User: Which surface does this minibinder cover on Trafficking protein particle complex subunit 2?

Target sequence: MGTYHFLIVGQHEGLVYEMNFIGNQKDQQSFDEHRHLIHFVGHNSLDVINETRLSTNAMYLKTVDRFNEWFVSAFVTASHAKFIMLHDIKNDEGIKNFFNDAYEHYIKLCMNPFYNCKSYISSPSFDKKIQYLGRKFLAV

Starting binder: SSDDEDDEGLTPEERRRRRRRILASMIAQVRAIIIFLQKRLIYYIERGASDRLIQRTRRQLHRSFEFLADLKEQYRAT

Folding the sequences together gives this model.
Amino acid sequence: MGTYHFLIVGQHEGLVYEMNFIGNQKDQQSFDEHRHLIHFVGHNSLDVINETRLSTNAMYLKTVDRFNEWFVSAFVTASHAKFIMLHDIKNDEGIKNFFNDAYEHYIKLCMNPFYNCKSYISSPSFDKKIQYLGRKFLAV
Amino acid sequence: SSDDEDDEGLTPEERRRRRRRILASMIAQVRAIIIFLQKRLIYYIERGASDRLIQRTRRQLHRSFEFLADLKEQYRAT
């Protein structure tokens, strides 16, 4: 099984959401302590994502960069939110399906007047949906 | 004082050791990333890649060295 780290970075380049797909509680504690590294890899990919976006009309950009063992796959919305997946195994179809469905949930959340999707998303309902997508498409 | 545990059942000393171990792990991983980017930069230069690709790789490398320096400072301060 692979390791996946999902990030949403807003147009303002600030973190809007993160979710890690780790099935072991001990591994989850280790991830929480490695969070700075995950954010560094994600932010170090923003230039490549921005450049790749300009070369296509597709929202799904596929794998856009690599940092040693980490692949970076991206999906950019019409409103310029960036969905980023850091992963250590190749799974283009799973990641593509994950992003498409996560985007539908993101849009619905942003239409809710009680959630400011320009700031960090703190929604248990959204977390549950994203966790389900991880199980469905990423086998986590 | 050795009986003071956090919500995860760790003493202050155990938290410090864990933090240092995690920082060391992150430092090692960032060093591996730096080596990877240095190899990529050399490859681009030797292949005559565009200035855009070369400068983008230089920026990634610069940010990586900055992050490494920050992690080392956190390790030293722990």

Reply: The binder's two helices cover a helical stretch of the target, running from Gln29 through Leu37, Phe40 and Asn44 to acidic Asp47 and Glu51, along with the neighboring segment from Asp65 to Asn68. All structures and binding effects here are computed, not measured in a laboratory.

User: What does the first trial, Ala32Leu+Gln74Tyr in the binder, do?

Reply: It ranks about level with the start, so neither mutation is kept. Binder position 32 only grazes target Asn68 as either alanine or leucine. Gln74 brushes target His36, while the tyrosine finds no lasting partner. Extra bulk at these edges seems to add little.

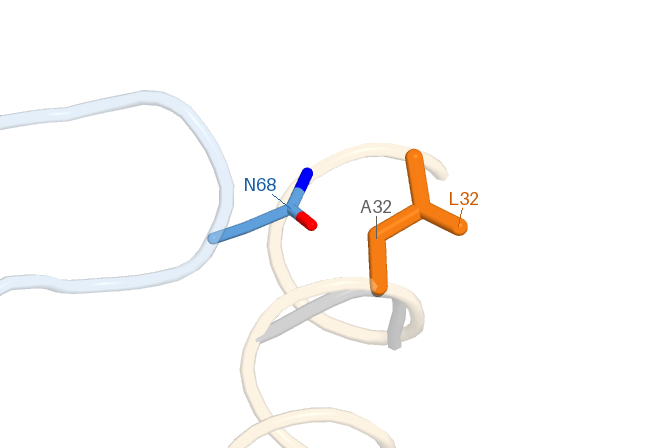
Ala32Leu beside target Asn68, with the old side chain gray, the new one orange and target residues blue. Here and below, any dashes link polar atoms that lie close in one sampled model; the text counts only contacts that most of the models share.

User: And Asp4Ser+Glu8Ala?

Reply: Predicted affinity is essentially unchanged, and the start stays. Both lie in the binder's opening loop, where position 4 has no steady contact either way. Alanine gives up Glu8's hydrogen bond and packing with target Gln29, suggesting that this loop contact is dispensable.

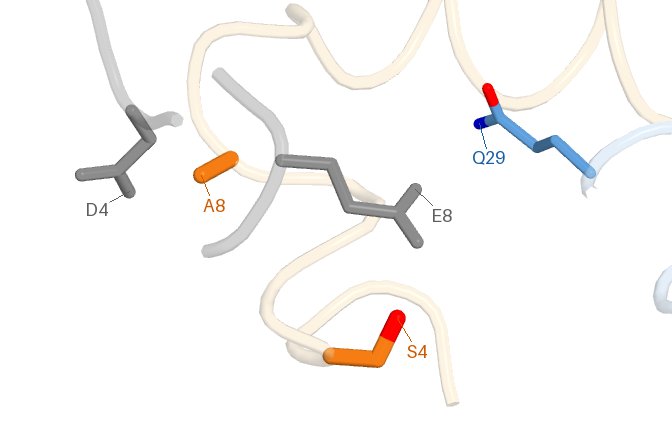
Glu8Ala and Asp4Ser, shown with target Gln29.

User: What about Arg56Asn+Phe67Ile?

Reply: This ranks far lower, with no reliable bound pose. In the binder's second helix, Arg56 lies against target Asp47 and Val48 and forms a salt bridge with Glu51. Binder Phe67 rests on target His36, Leu37 and Phe40. Asparagine lacks the reach and charge, and isoleucine lacks the broad ring, so either could be responsible.

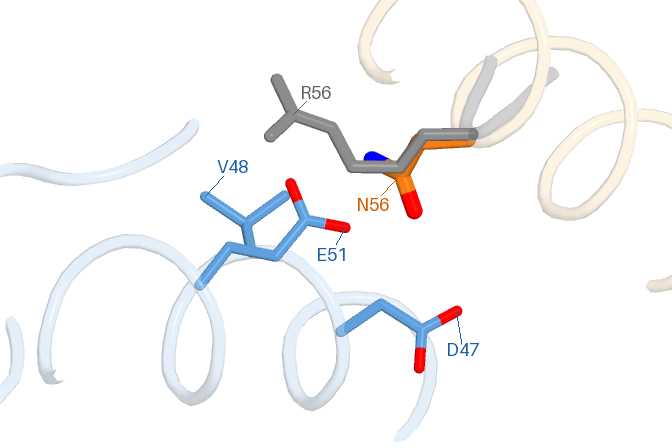
Arg56Asn laid onto the earlier design's pose, with target Asp47, Val48 and Glu51.

User: How does Leu37Ala+Arg40Lys fare?

Reply: Predicted affinity is much lower, and the binder's placement is uncertain. In the first helix, binder Leu37 packs against target Phe67, while Arg40 pairs with target Asp65 and hydrogen-bonds to the backbone of Arg66. Alanine removes hydrophobic bulk, and lysine keeps the charge but loses arginine's forked bonding group. Their effects cannot be separated.

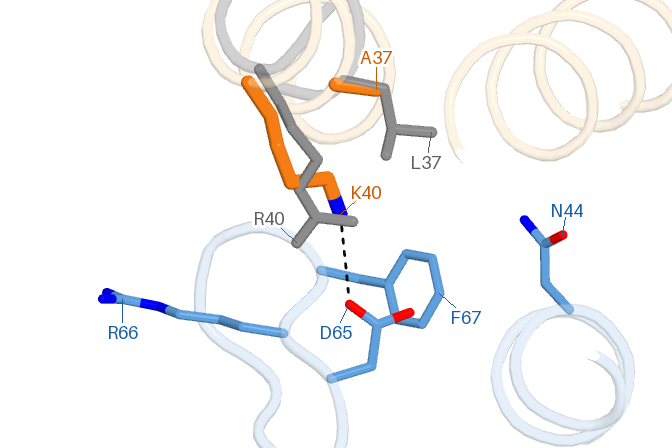
Arg40Lys and Leu37Ala near target Asp65, Arg66 and Phe67.

User: What happens with Phe36Arg+Arg52Gln?

Reply: The ranking hardly moves, so the start remains the best design so far. Binder Phe36 lies across target Arg66, Phe67 and Asn68, whereas arginine touches and hydrogen-bonds to Asn68. Gln52 packs against target Glu51 just as Arg52 does. Apparently position 36 can do without a ring, and position 52 without a charge.

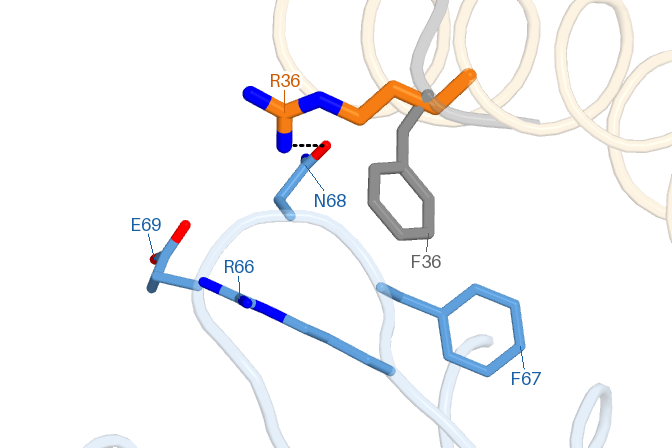
Phe36Arg beside target Arg66, Phe67, Asn68 and Glu69.

User: And Arg56Met+Arg63Glu?

Reply: The pair ranks far lower. Binder Met56 still touches target Asp47 and Glu51 but cannot form a salt bridge. Arg63 packs on target Asn44 and pairs with Asp47, whereas glutamate only skims Phe40 and Asn44. Replacing positive charges with a neutral and a negative one probably suits this acidic patch poorly.

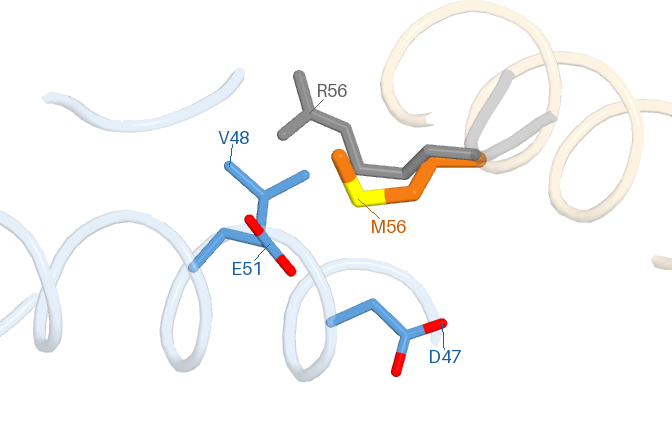
Arg56Met with target Asp47, Val48 and Glu51.

User: What comes of Glu8Lys+Phe67Gln?

Reply: Predicted affinity is far lower, and no dependable pose emerges. Binder Glu8's contact with target Gln29 was expendable earlier, so suspicion falls on swapping binder Phe67 for a polar side chain beside target Leu37 and Phe40. An effect of the lysine's reversed charge remains possible.

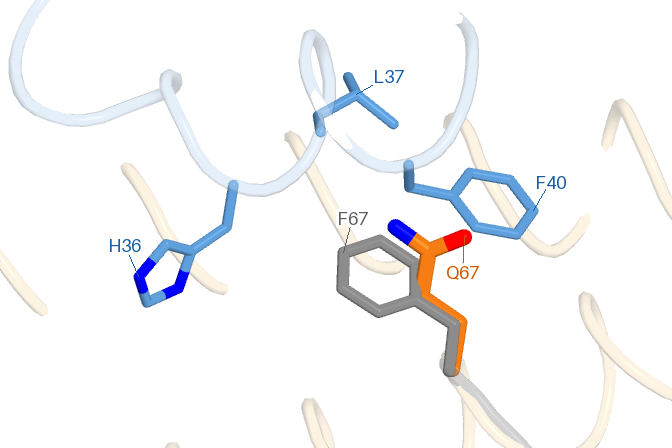
Phe67Gln laid onto the earlier design's pose, with target His36, Leu37 and Phe40.

User: What about Phe36Tyr+Gln60Phe?

Reply: It ranks much lower, without a trustworthy pose. Binder Gln60 hydrogen-bonds to target Asn44 and Asp65, which a phenylalanine side chain cannot do, and the ring may crowd this polar spot. Tyr36 adds only a hydroxyl near target Asn68, but its share is unknown.

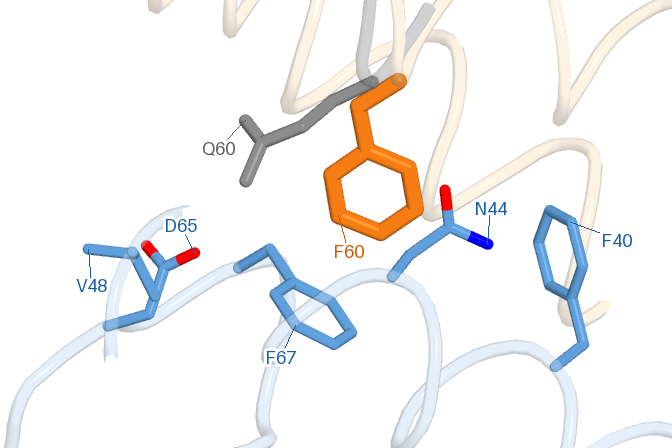
Gln60Phe among target Phe40, Asn44, Val48, Asp65 and Phe67.

User: How does Phe36Glu+Arg59Leu compare?

Reply: Its predicted affinity is lower. Binder Glu36 loses the ring's packing on target Arg66, Phe67 and Asn68 and finds no steady replacement. Leu59 barely reaches target Asp47, with which Arg59 forms a salt bridge. Both mutations make the binder more negative, plausibly a drawback on this acidic surface.

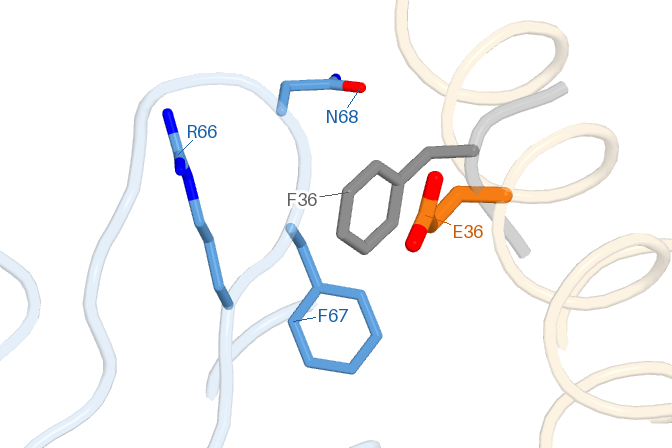
Phe36Glu near target Arg66, Phe67 and Asn68.

User: And Arg18Asn+Arg40Asp?

Reply: This falls far lower in the ranking, with no well-defined pose. Binder Arg18 forms a salt bridge with target Glu33, and Arg40 with target Asp65. Asparagine is short and neutral, and aspartate would face a like charge, so both changes could contribute.

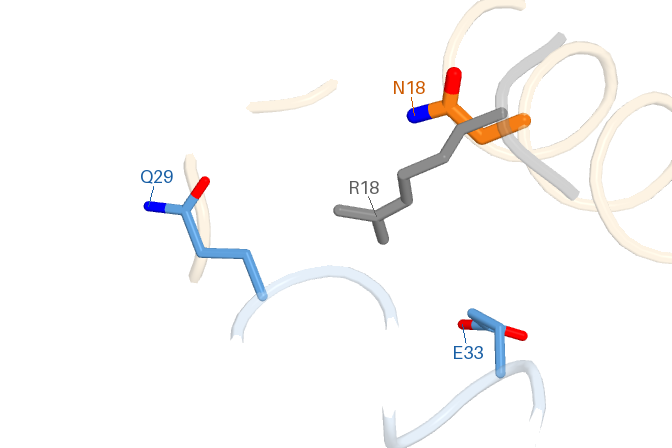
Arg18Asn with target Gln29 and Glu33.

User: What does Gln60Lys+Phe67Tyr do?

Reply: It ranks lower. Binder Lys60 forms a salt bridge with target Asp65 but gives up glutamine's hydrogen bonds to Asn44, and binder Arg63 loses its pairing with target Asp47. Tyr67 keeps the ring's packing and adds a hydrogen bond to the backbone of target Leu37. The new bonds seem not to repay the lost ones.

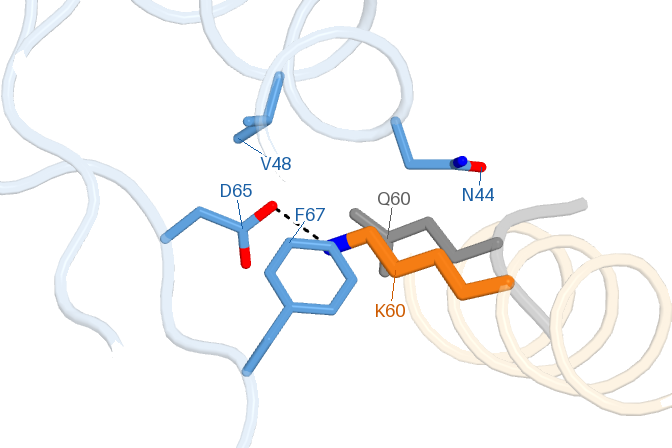
Gln60Lys with target Asn44, Val48, Asp65 and Phe67.

User: What about Arg40Glu+Arg56Tyr?

Reply: Predicted affinity is much lower, and the pose is unreliable. Binder Glu40 would bring a negative charge toward target Asp65, while Tyr56 cannot reproduce arginine's salt bridge with target Glu51. Poor charge matching is a likely cause, though neither mutation is isolated.

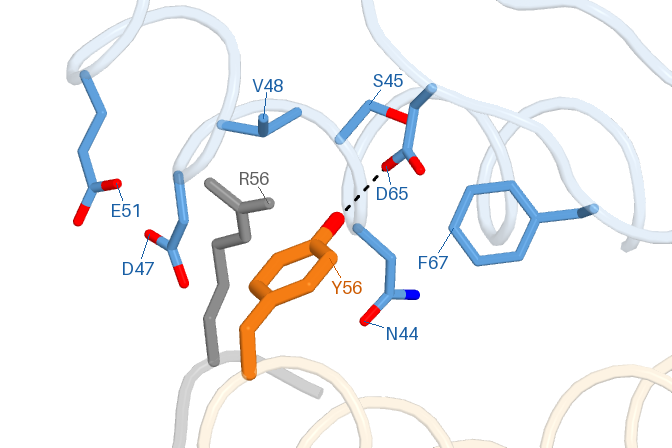
Arg56Tyr near target Asp47, Val48 and Glu51.

User: And Glu8Thr+Leu37Tyr?

Reply: The variant ranks far lower and has no convincing placement. Since binder Glu8 can lose its bond to target Gln29, Leu37Tyr is the likelier cause. Leucine nestles against target Phe67, and with the alanine variant also ranking far lower, this position may need a closely matched size.

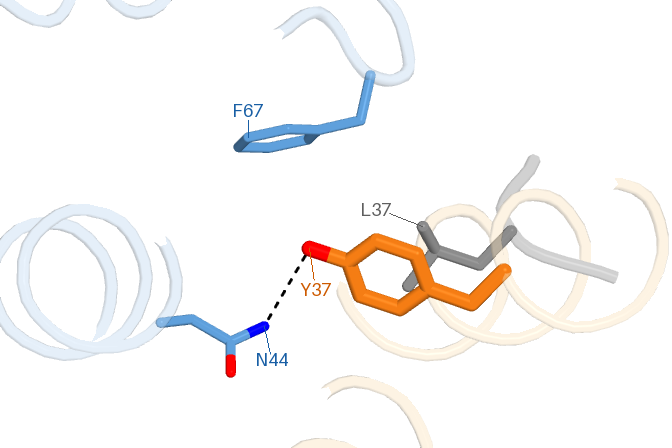
Leu37Tyr beside target Asn44 and Phe67.

User: How does Phe36Gln+Ser64Thr fare?

Reply: Predicted affinity is higher, making this the best design so far, and both mutations carry forward. Binder Gln36 trades ring packing for a hydrogen bond to the backbone of target Asn68, and binder Gln29 and Ile33 also gain contact with Asn68. Thr64 retains serine's packing on target Phe40 and hydrogen bond to Asn44, and its extra methyl may fit more snugly. Either mutation could supply the gain.

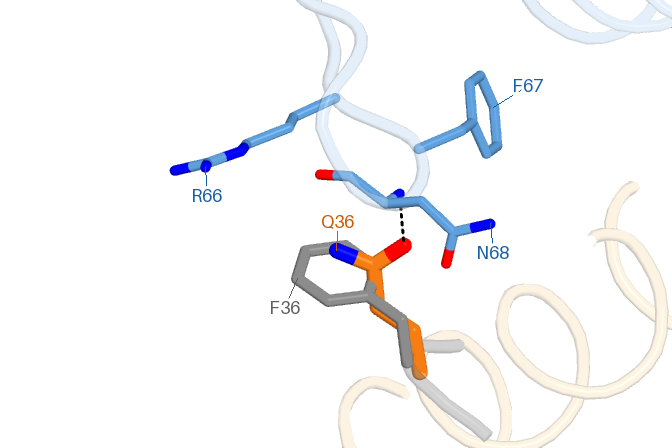
Phe36Gln with target Arg66, Phe67 and Asn68.

User: What does Asp6Ser+Leu53Ala do to that design?

Reply: It ranks about the same and is not kept. Neither binder position 6, in the loop, nor 53, in the second helix, steadily touches the target before or after. Binder Ile22 loses contact with target His34, at no evident cost.

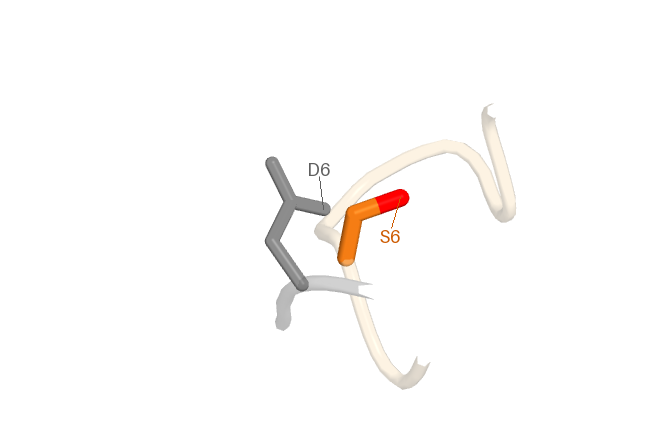
Asp6Ser, with no target residue close enough to be drawn.

User: And Ile33Tyr+Gln60Ser?

Reply: This ranks higher and becomes the best design so far, with both mutations retained. Binder Tyr33 keeps isoleucine's packing on target Phe67, reaches a hydrogen bond with Asn44, and bonds through its backbone to Asn68. Ser60 still hydrogen-bonds to target Asn44, though no longer to Asp65, and binder Arg63 gains hydrogen bonds to Asn44 too. The small serine may make room for the tyrosine. The gain comes despite binder Arg40 losing its salt bridge to target Asp65, and Gln36 its bond to target Asn68.

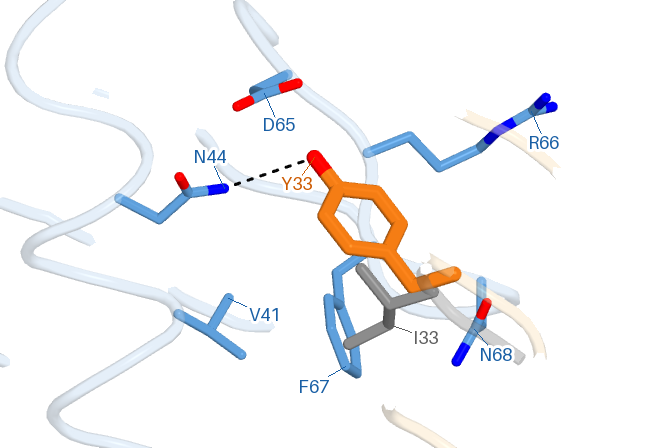
Ile33Tyr among target Val41, Asn44, Asp65, Phe67 and Asn68.

User: What about Ile22His+Arg52Lys?

Reply: Predicted affinity is lower than for the best design so far. Binder His22 keeps isoleucine's contacts with target Glu33 and His34 and adds Ser30, while Lys52 only grazes target Glu51, which Arg52 packs against. A more polar residue at 22 or looser packing at 52 might matter, but the contacts give no clear explanation.

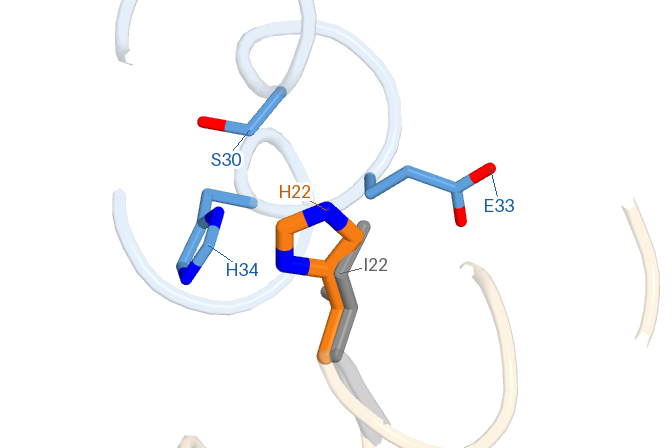
Ile22His with target Ser30, Glu33 and His34.

User: And Ala32Glu+Arg63Met?

Reply: It ranks lower, so neither mutation is kept. Binder Glu32 touches target Asn68 more fully than alanine does, but sits near the like charge of Glu69. Met63 loses arginine's hydrogen bonds to target Asn44 and salt bridge to Asp47, and binder Arg59 loses its pairing with target Glu51. Repulsion and lost polar bonds may both contribute.

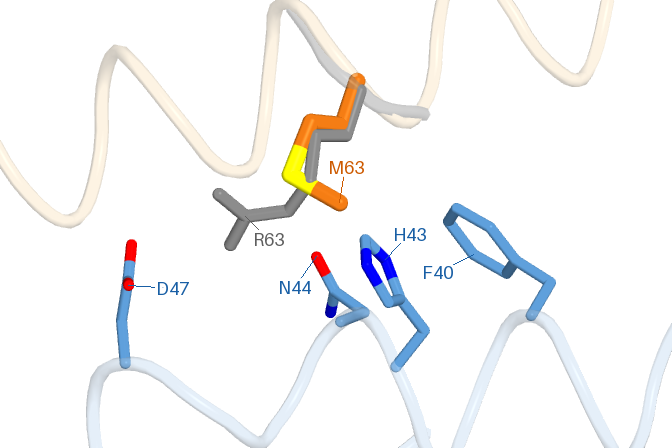
Arg63Met near target Phe40, His43, Asn44 and Asp47.

User: Which design comes out on top overall?

Reply: The one carrying Ile33Tyr+Phe36Gln+Gln60Ser+Ser64Thr. It ranks far higher than the start, and its interface is confidently predicted.

Final binder: SSDDEDDEGLTPEERRRRRRRILASMIAQVRAYIIQLQKRLIYYIERGASDRLIQRTRRSLHRTFEFLADLKEQYRAT

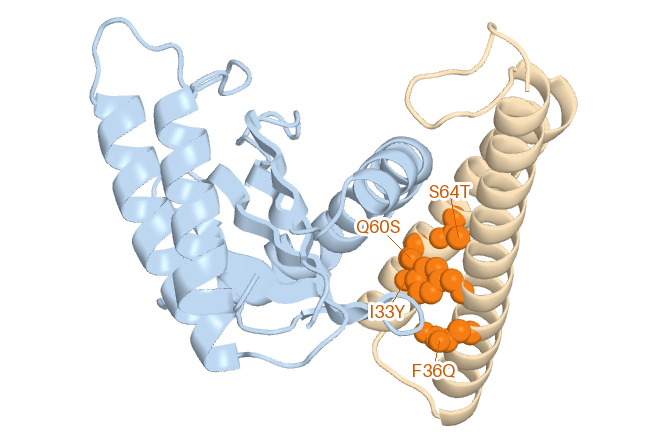
The whole final complex, with the target pale blue, the binder pale orange and side chains that differ from the start as orange spheres.

User: What does this target want from a binder?

Reply: Because the mutations come in pairs, preferences at single positions are inferences. The predictions favor arginines at binder positions 56, 59 and 63, facing target Asp47 and Glu51, and at 18, facing target Glu33. They favor phenylalanine at binder position 67 against target His36, Leu37 and Phe40, with hydrophobic Ile22 and Met26 covering target His34.

Around target Asn44, the favored arrangement is binder Tyr33, which also packs on target Phe67, with small, polar Ser60. Nearby, binder Thr64 against target Phe40 is favored together with neutral, polar Gln36. Binder Leu37 and Arg40 are best retained: neither is a prominent contact in the final model, but every trial replacing one ranks far lower.

The predictions are largely indifferent to trimming side chains in the binder's opening loop. They disfavor acidic residues near the target's acidic groups, long or bulky replacements at binder position 60, and removing the ring at binder position 67.